Researcher: The target is a Chloroflexota protein containing a light-independent protochlorophyllide reductase subunit B-like C-terminal domain: MGQTQEGGILKTMSWDDELWRKLKDAISPMPPFIRKKALKMIIEASEDFAQERGAEIVEEEDLVRAAREKVPDLVRQSVMDALAEQGIRTNGLM

The starting design is an 87-residue minibinder: SSEEERAIIRNIRRQIRMQRPFIRRLIRRLRRSKNPSEESKRFLRDAMRNYRSLRRLLRKLARESGVDEEEEEEEDDLELDIEEEED

Here is the predicted structure of the unmutated complex.
């Protein structure tokens, strides 16, 4: 089993495979500790939003909402830019 | 042991070098924010705590292994320069 990179990064729901890959690629340039914290926050919030929709699979809208609403202001733009680099549409903030 | 300690030291140095510019950017961004959220402050505090712990561990391991600590001292001014930038 490929174990999580940092230990403690847990998916509890299915994710769209392409979306998951984009998230991992988006945060991969971050330093290890920072990457671990950001990923944990994003995964937890994305899954919470998907569950609130009654979904069994995390989708792009959940991830974007998580980044917009649950990532601290300090790193939000960096995260949003990284997601956009991967082709995730994040420009609804205006 | 000595070989293993050198590998650990190199890995910790790499982590410090990767984290320092990112943390410096976050500190500057926090200083410019007039009303930073509690989550932003906690995020930076945790990142700084991890950074300081890595530097302390590196210092300890380098001293015990006889490795030169020269680079750590030159890169130690991150906290001072960012917090005392122009005030």

How does it sit?

Modeller: All structures and binding effects here are computed, not measured. The binder presents two helices. One face meets the target around P31, F33, I34 and K37, and extends to its loop from P72 to V75. The contact is largely hydrophobic, with hydrogen bonds to that loop and a salt bridge to target K37. This design is our initial baseline.

Researcher: Binder L30 and L44 both rest on target L74. Are L to S at position 30 and L to Q at position 44 likely to strengthen binding?

Modeller: No, they probably weaken it greatly. No reliable pose emerges. Polar side chains presumably cover L74 poorly, though the two effects can't be separated.

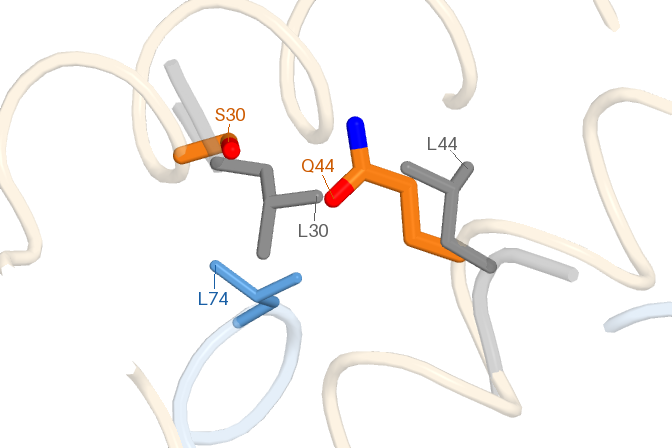
L to S at position 30 and L to Q at position 44 near L74, with old side chains gray, new ones orange and target residues blue. The close-ups each come from a single predicted structure, whose polar contacts are dashed; the text follows the consensus of the predictions, so the two can differ.

Researcher: What do L to Q at position 30 and L to K at position 44 do to the strength of the complex?

Modeller: Weaken it sharply, by prediction, again leaving the pose uncertain. Longer polar side chains seem no substitute for the leucine pair.

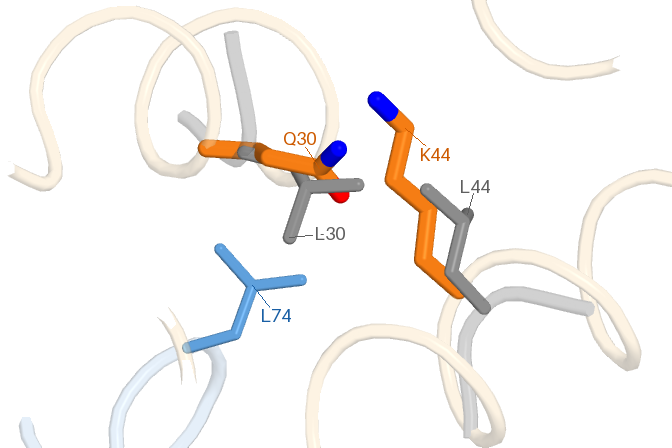
L to Q at position 30 and L to K at position 44, beside target L74.

Researcher: Binder F43 nestles among target I34, K37, M41, P72 and V75. Would F to Y at position 43 be a gain or a loss?

Modeller: A predicted loss, with no dependable pose. The added hydroxyl may be crowded, or buried without a hydrogen-bond partner.

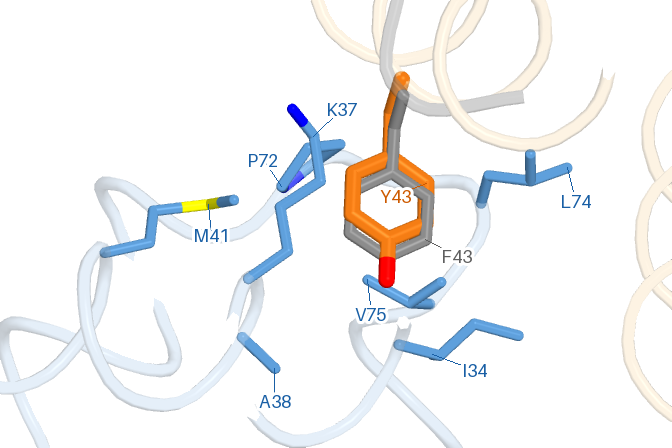
F to Y at position 43, among target I34, K37, M41 and V75.

Researcher: Binder Q19 lies against target P31. Would Q to S at position 19, together with F to Y at position 43, help or hurt?

Modeller: Hurt, in the model, and the placement is unresolved. The tyrosine alone could account for that.

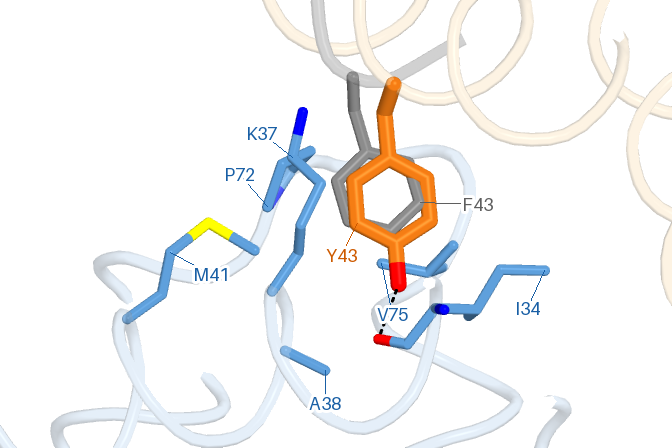
F to Y at position 43, with target I34, M41 and P72.

Researcher: Give me a call on F to I at position 43, in that same pocket: keep, cut, or indifferent?

Modeller: Cut; predicted binding worsens, without a convincing pose. Hydrophobicity alone seems insufficient: the smaller, branched isoleucine probably can't fill the space as a flat ring does.

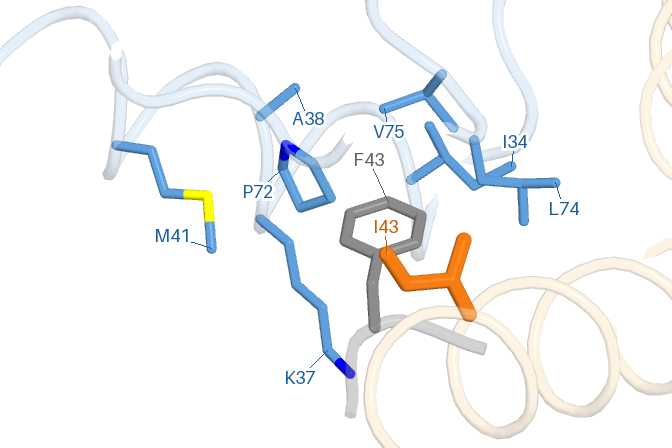
F to I at position 43, near target I34, M41 and V75.

Researcher: Binder M18 touches target P31. Is M to S at position 18 likely to strengthen binding?

Modeller: No, it is probably neutral, so the baseline stays. Serine only grazes target P31 and P32, which suggests the methionine contact contributes little.

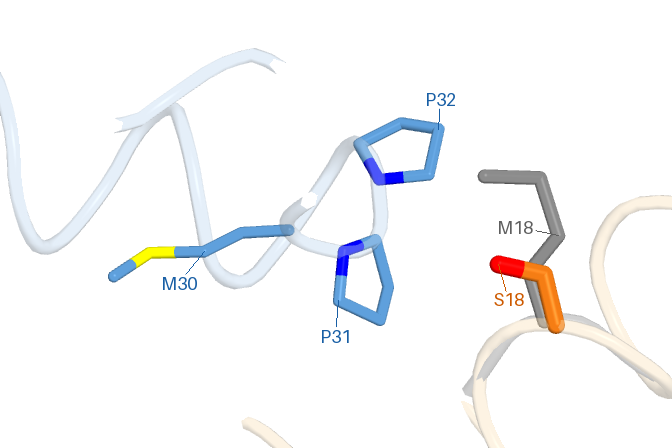
M to S at position 18, beside target M30, P31 and P32.

Researcher: What does Q to S at position 19 do by itself, at that contact with target P31?

Modeller: It strengthens the modelled complex and becomes the baseline. Serine still meets P31, while binder L44 loses contact with target L74. A smaller residue may let the helix settle differently, but the contacts don't explain the gain.

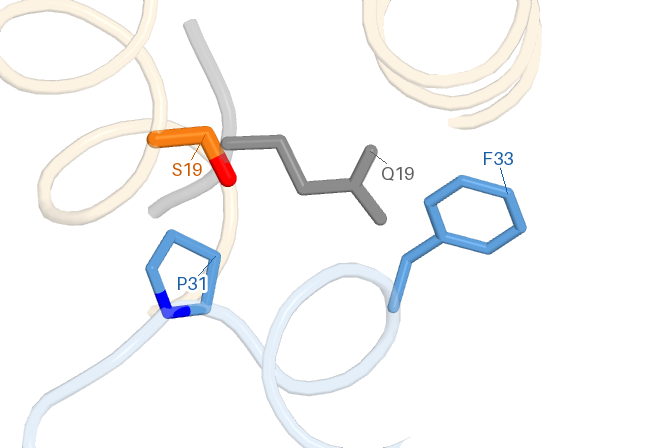
Q to S at position 19, near target P31 and F33.

Researcher: Binder R29 now just brushes target L74 and Q77, while binder D46 touches target F33 and forms the salt bridge with K37. Would R to A at position 29 with D to E at position 46 be a gain or a loss?

Modeller: A computed loss, with no trustworthy pose. Alanine gives up arginine's reach, and glutamate keeps the charge but may misplace it. Either could be responsible.

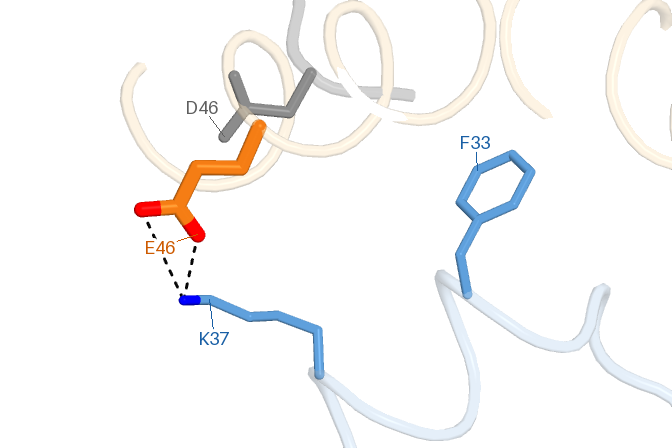
D to E at position 46, beside target F33 and K37.

Researcher: Binder L30 still covers target L74, and F43 contacts target I34, K37 and V75. Would L to M at position 30 plus F to Y at position 43 help or hurt?

Modeller: Hurt badly, the prediction says, and the pose is unclear. Flexible methionine may add to the tyrosine's cost, but its own effect isn't isolated.

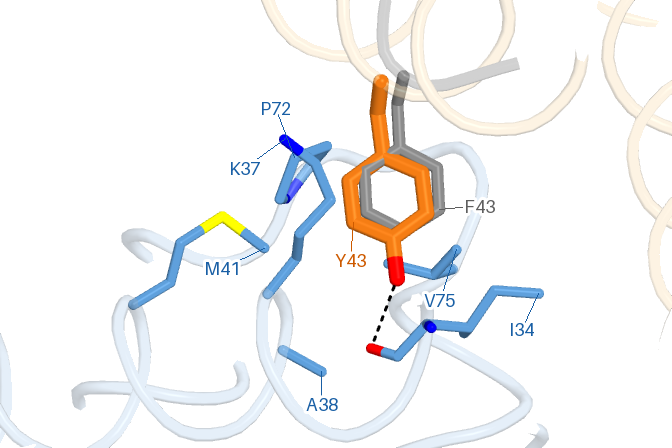
F to Y at position 43, among target I34, K37 and V75.

Researcher: What's your call on D to M at position 46, replacing the aspartate that meets target F33 and K37?

Modeller: Cut; expected binding worsens. Methionine lies along K37, but the salt bridge and the F33 contact are gone. Hydrophobic contact apparently can't make up for them.

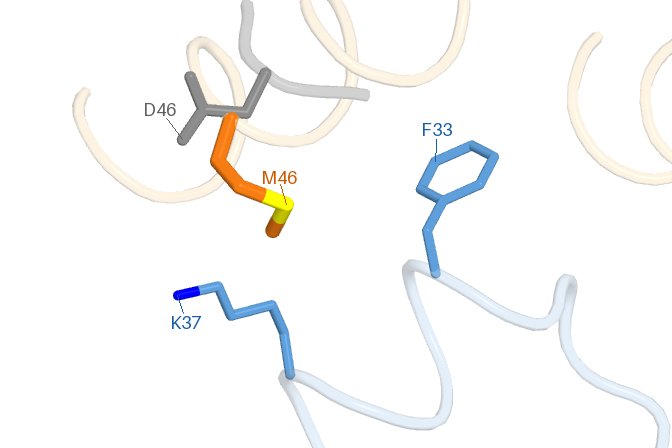
D to M at position 46, with target F33 and K37.

Researcher: Binder L26 sits against target L74 and V75. Is L to I at position 26 likely to strengthen binding?

Modeller: No, it probably weakens it severely, and no firm pose is found. Isoleucine is the same size but branches nearer the backbone, which may spoil a close fit and suits a helix less well.

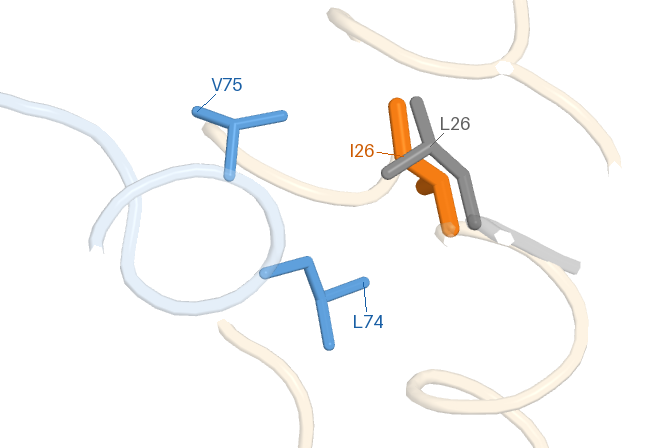
L to I at position 26, against target L74 and V75.

Researcher: Binder E39 now skims target P72. What does E to I at position 39 do to the complex?

Modeller: Nothing notable in the prediction, so it isn't adopted. Isoleucine makes fuller contact with P72, but that spot may be too peripheral to matter.

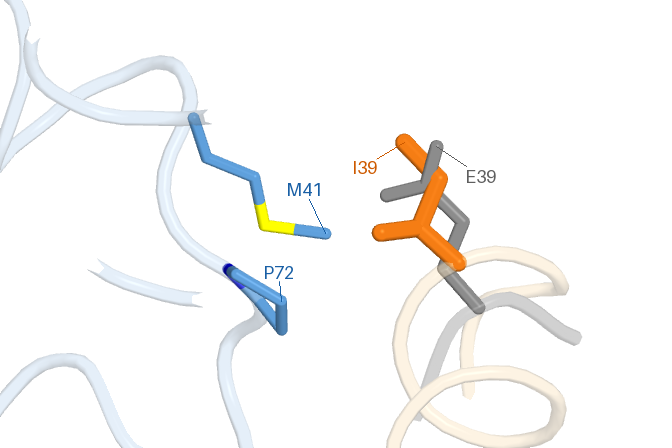
E to I at position 39, near target M41 and P72.

Researcher: Take F43 in its pocket and D46 at its salt bridge. Would F to Y at position 43 with D to E at position 46 be a gain or a loss?

Modeller: A large predicted loss, with no settled pose. These residues are a helical turn apart and both meet target K37, so their disturbances could compound.

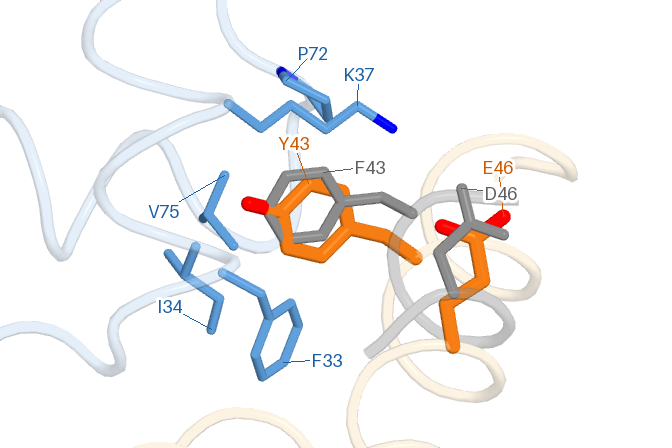
F to Y at position 43 and D to E at position 46, around target F33, I34 and K37.

Researcher: Binder Q15 leans on target P32. Would Q to E at position 15 help or hurt?

Modeller: Help greatly, by prediction, and this becomes the baseline. Glutamate keeps the P32 contact and adds a hydrogen bond to the backbone of target F33. A target helix begins there, and exposed backbone NH groups at a helix's start suit a negative charge, which plausibly explains the gain.

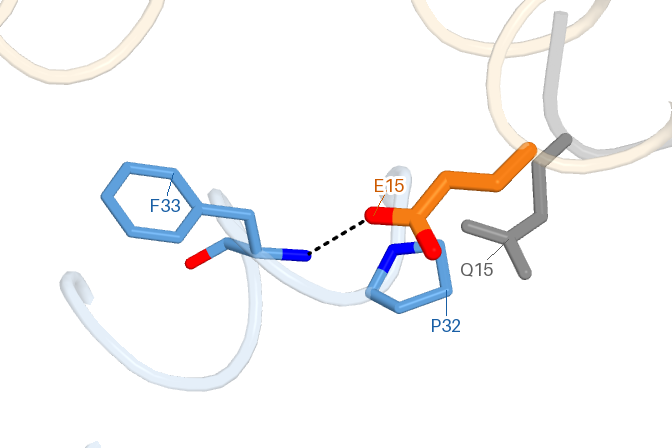
Q to E at position 15, beside target P32 and F33.

Researcher: Binder Y51 has no consistent target contact, and F43 again reaches target M41 and P72 along with I34, K37 and V75. Your call on F to Y at position 43 with Y to S at position 51?

Modeller: Cut; computed binding worsens greatly, and the pose is in doubt. The hydroxyl at 43 remains a suspect. Losing Y51 might also loosen the binder's own fold, though that is speculation.

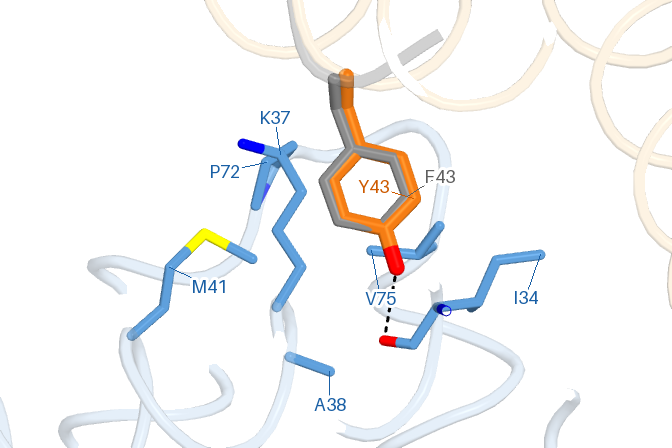
F to Y at position 43, surrounded by target I34, K37, M41 and P72.

Researcher: Binder F22 rests on target P31 and I34, while S33, in a binder loop, makes no lasting contact. Are F to Y at position 22 and S to M at position 33 likely to strengthen binding?

Modeller: Yes, likely, and both enter the baseline. Y22 keeps the old contacts and adds target M30, while M33 reaches target D73 and L74. Each extends the contact surface, so either or both may supply the gain.

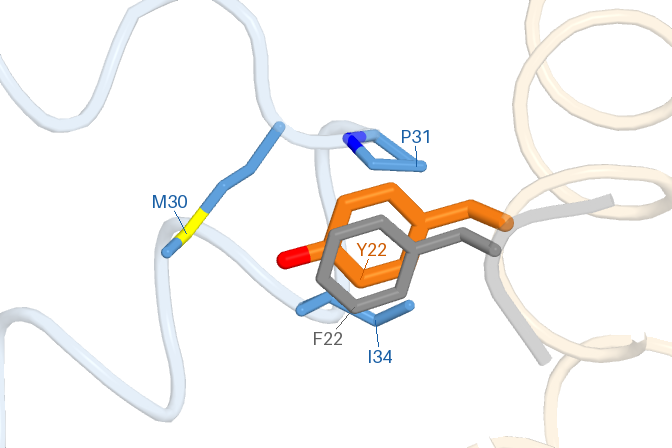
F to Y at position 22, with target M30, P31 and I34.

Researcher: Binder N50 touches target F33. What does N to E at position 50 do to the strength of the complex?

Modeller: Weakens it, in the model. Glutamate still touches F33, and binder S19, I23 and L54 gain contact with it. But binder D46 loses that contact, and E15 loses its backbone hydrogen bond. F33 seems to shift, trading a useful polar bond for less valuable packing.

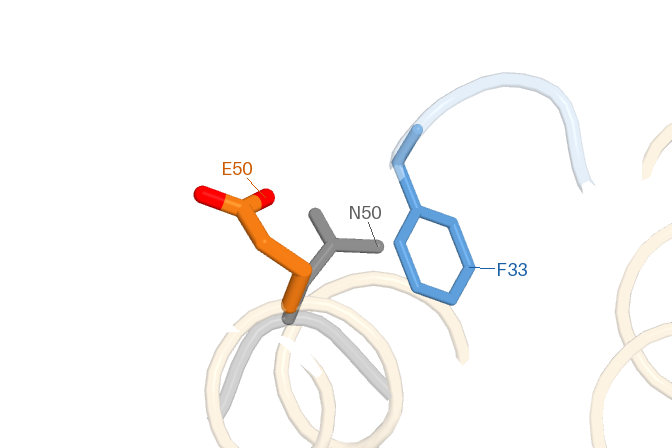
N to E at position 50, beside target F33.

Researcher: Which design is best overall?

Modeller: The one carrying Q to E at position 15, Q to S at position 19, F to Y at position 22 and S to M at position 33. Its predicted binding is far better than the start's, with a confidently modelled interface: SSEEERAIIRNIRREIRMSRPYIRRLIRRLRRMKNPSEESKRFLRDAMRNYRSLRRLLRKLARESGVDEEEEEEEDDLELDIEEEED

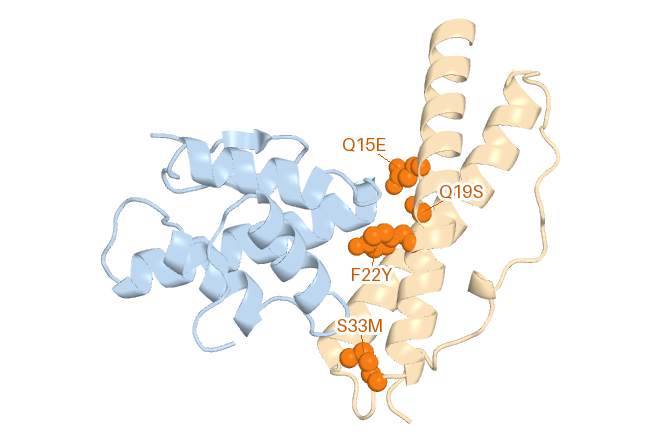
The final complex, with the target pale blue, the binder pale orange and side chains that differ from the start as orange spheres.

Researcher: What does this target want from a binder?

Modeller: The predictions favor a closely fitted hydrophobic center: phenylalanine at binder position 43 in the pocket around target I34, M41 and V75, and leucine at 26 against target L74 and V75. Binder L30 also covers L74, though it is never replaced alone. Binder R29 and S40 hydrogen-bond to that loop's backbone.

Around this center, they favor glutamate at binder position 15 for the backbone of target F33, aspartate at 46 for target K37, a small serine at 19, and asparagine over glutamate at 50. Tyrosine at 22 and methionine at 33 are supported as a pair. Positions 18 and 39 look tolerant.

They argue against tyrosine or isoleucine at 43, isoleucine at 26, methionine at 46, and polar residues at 30 and 44 together.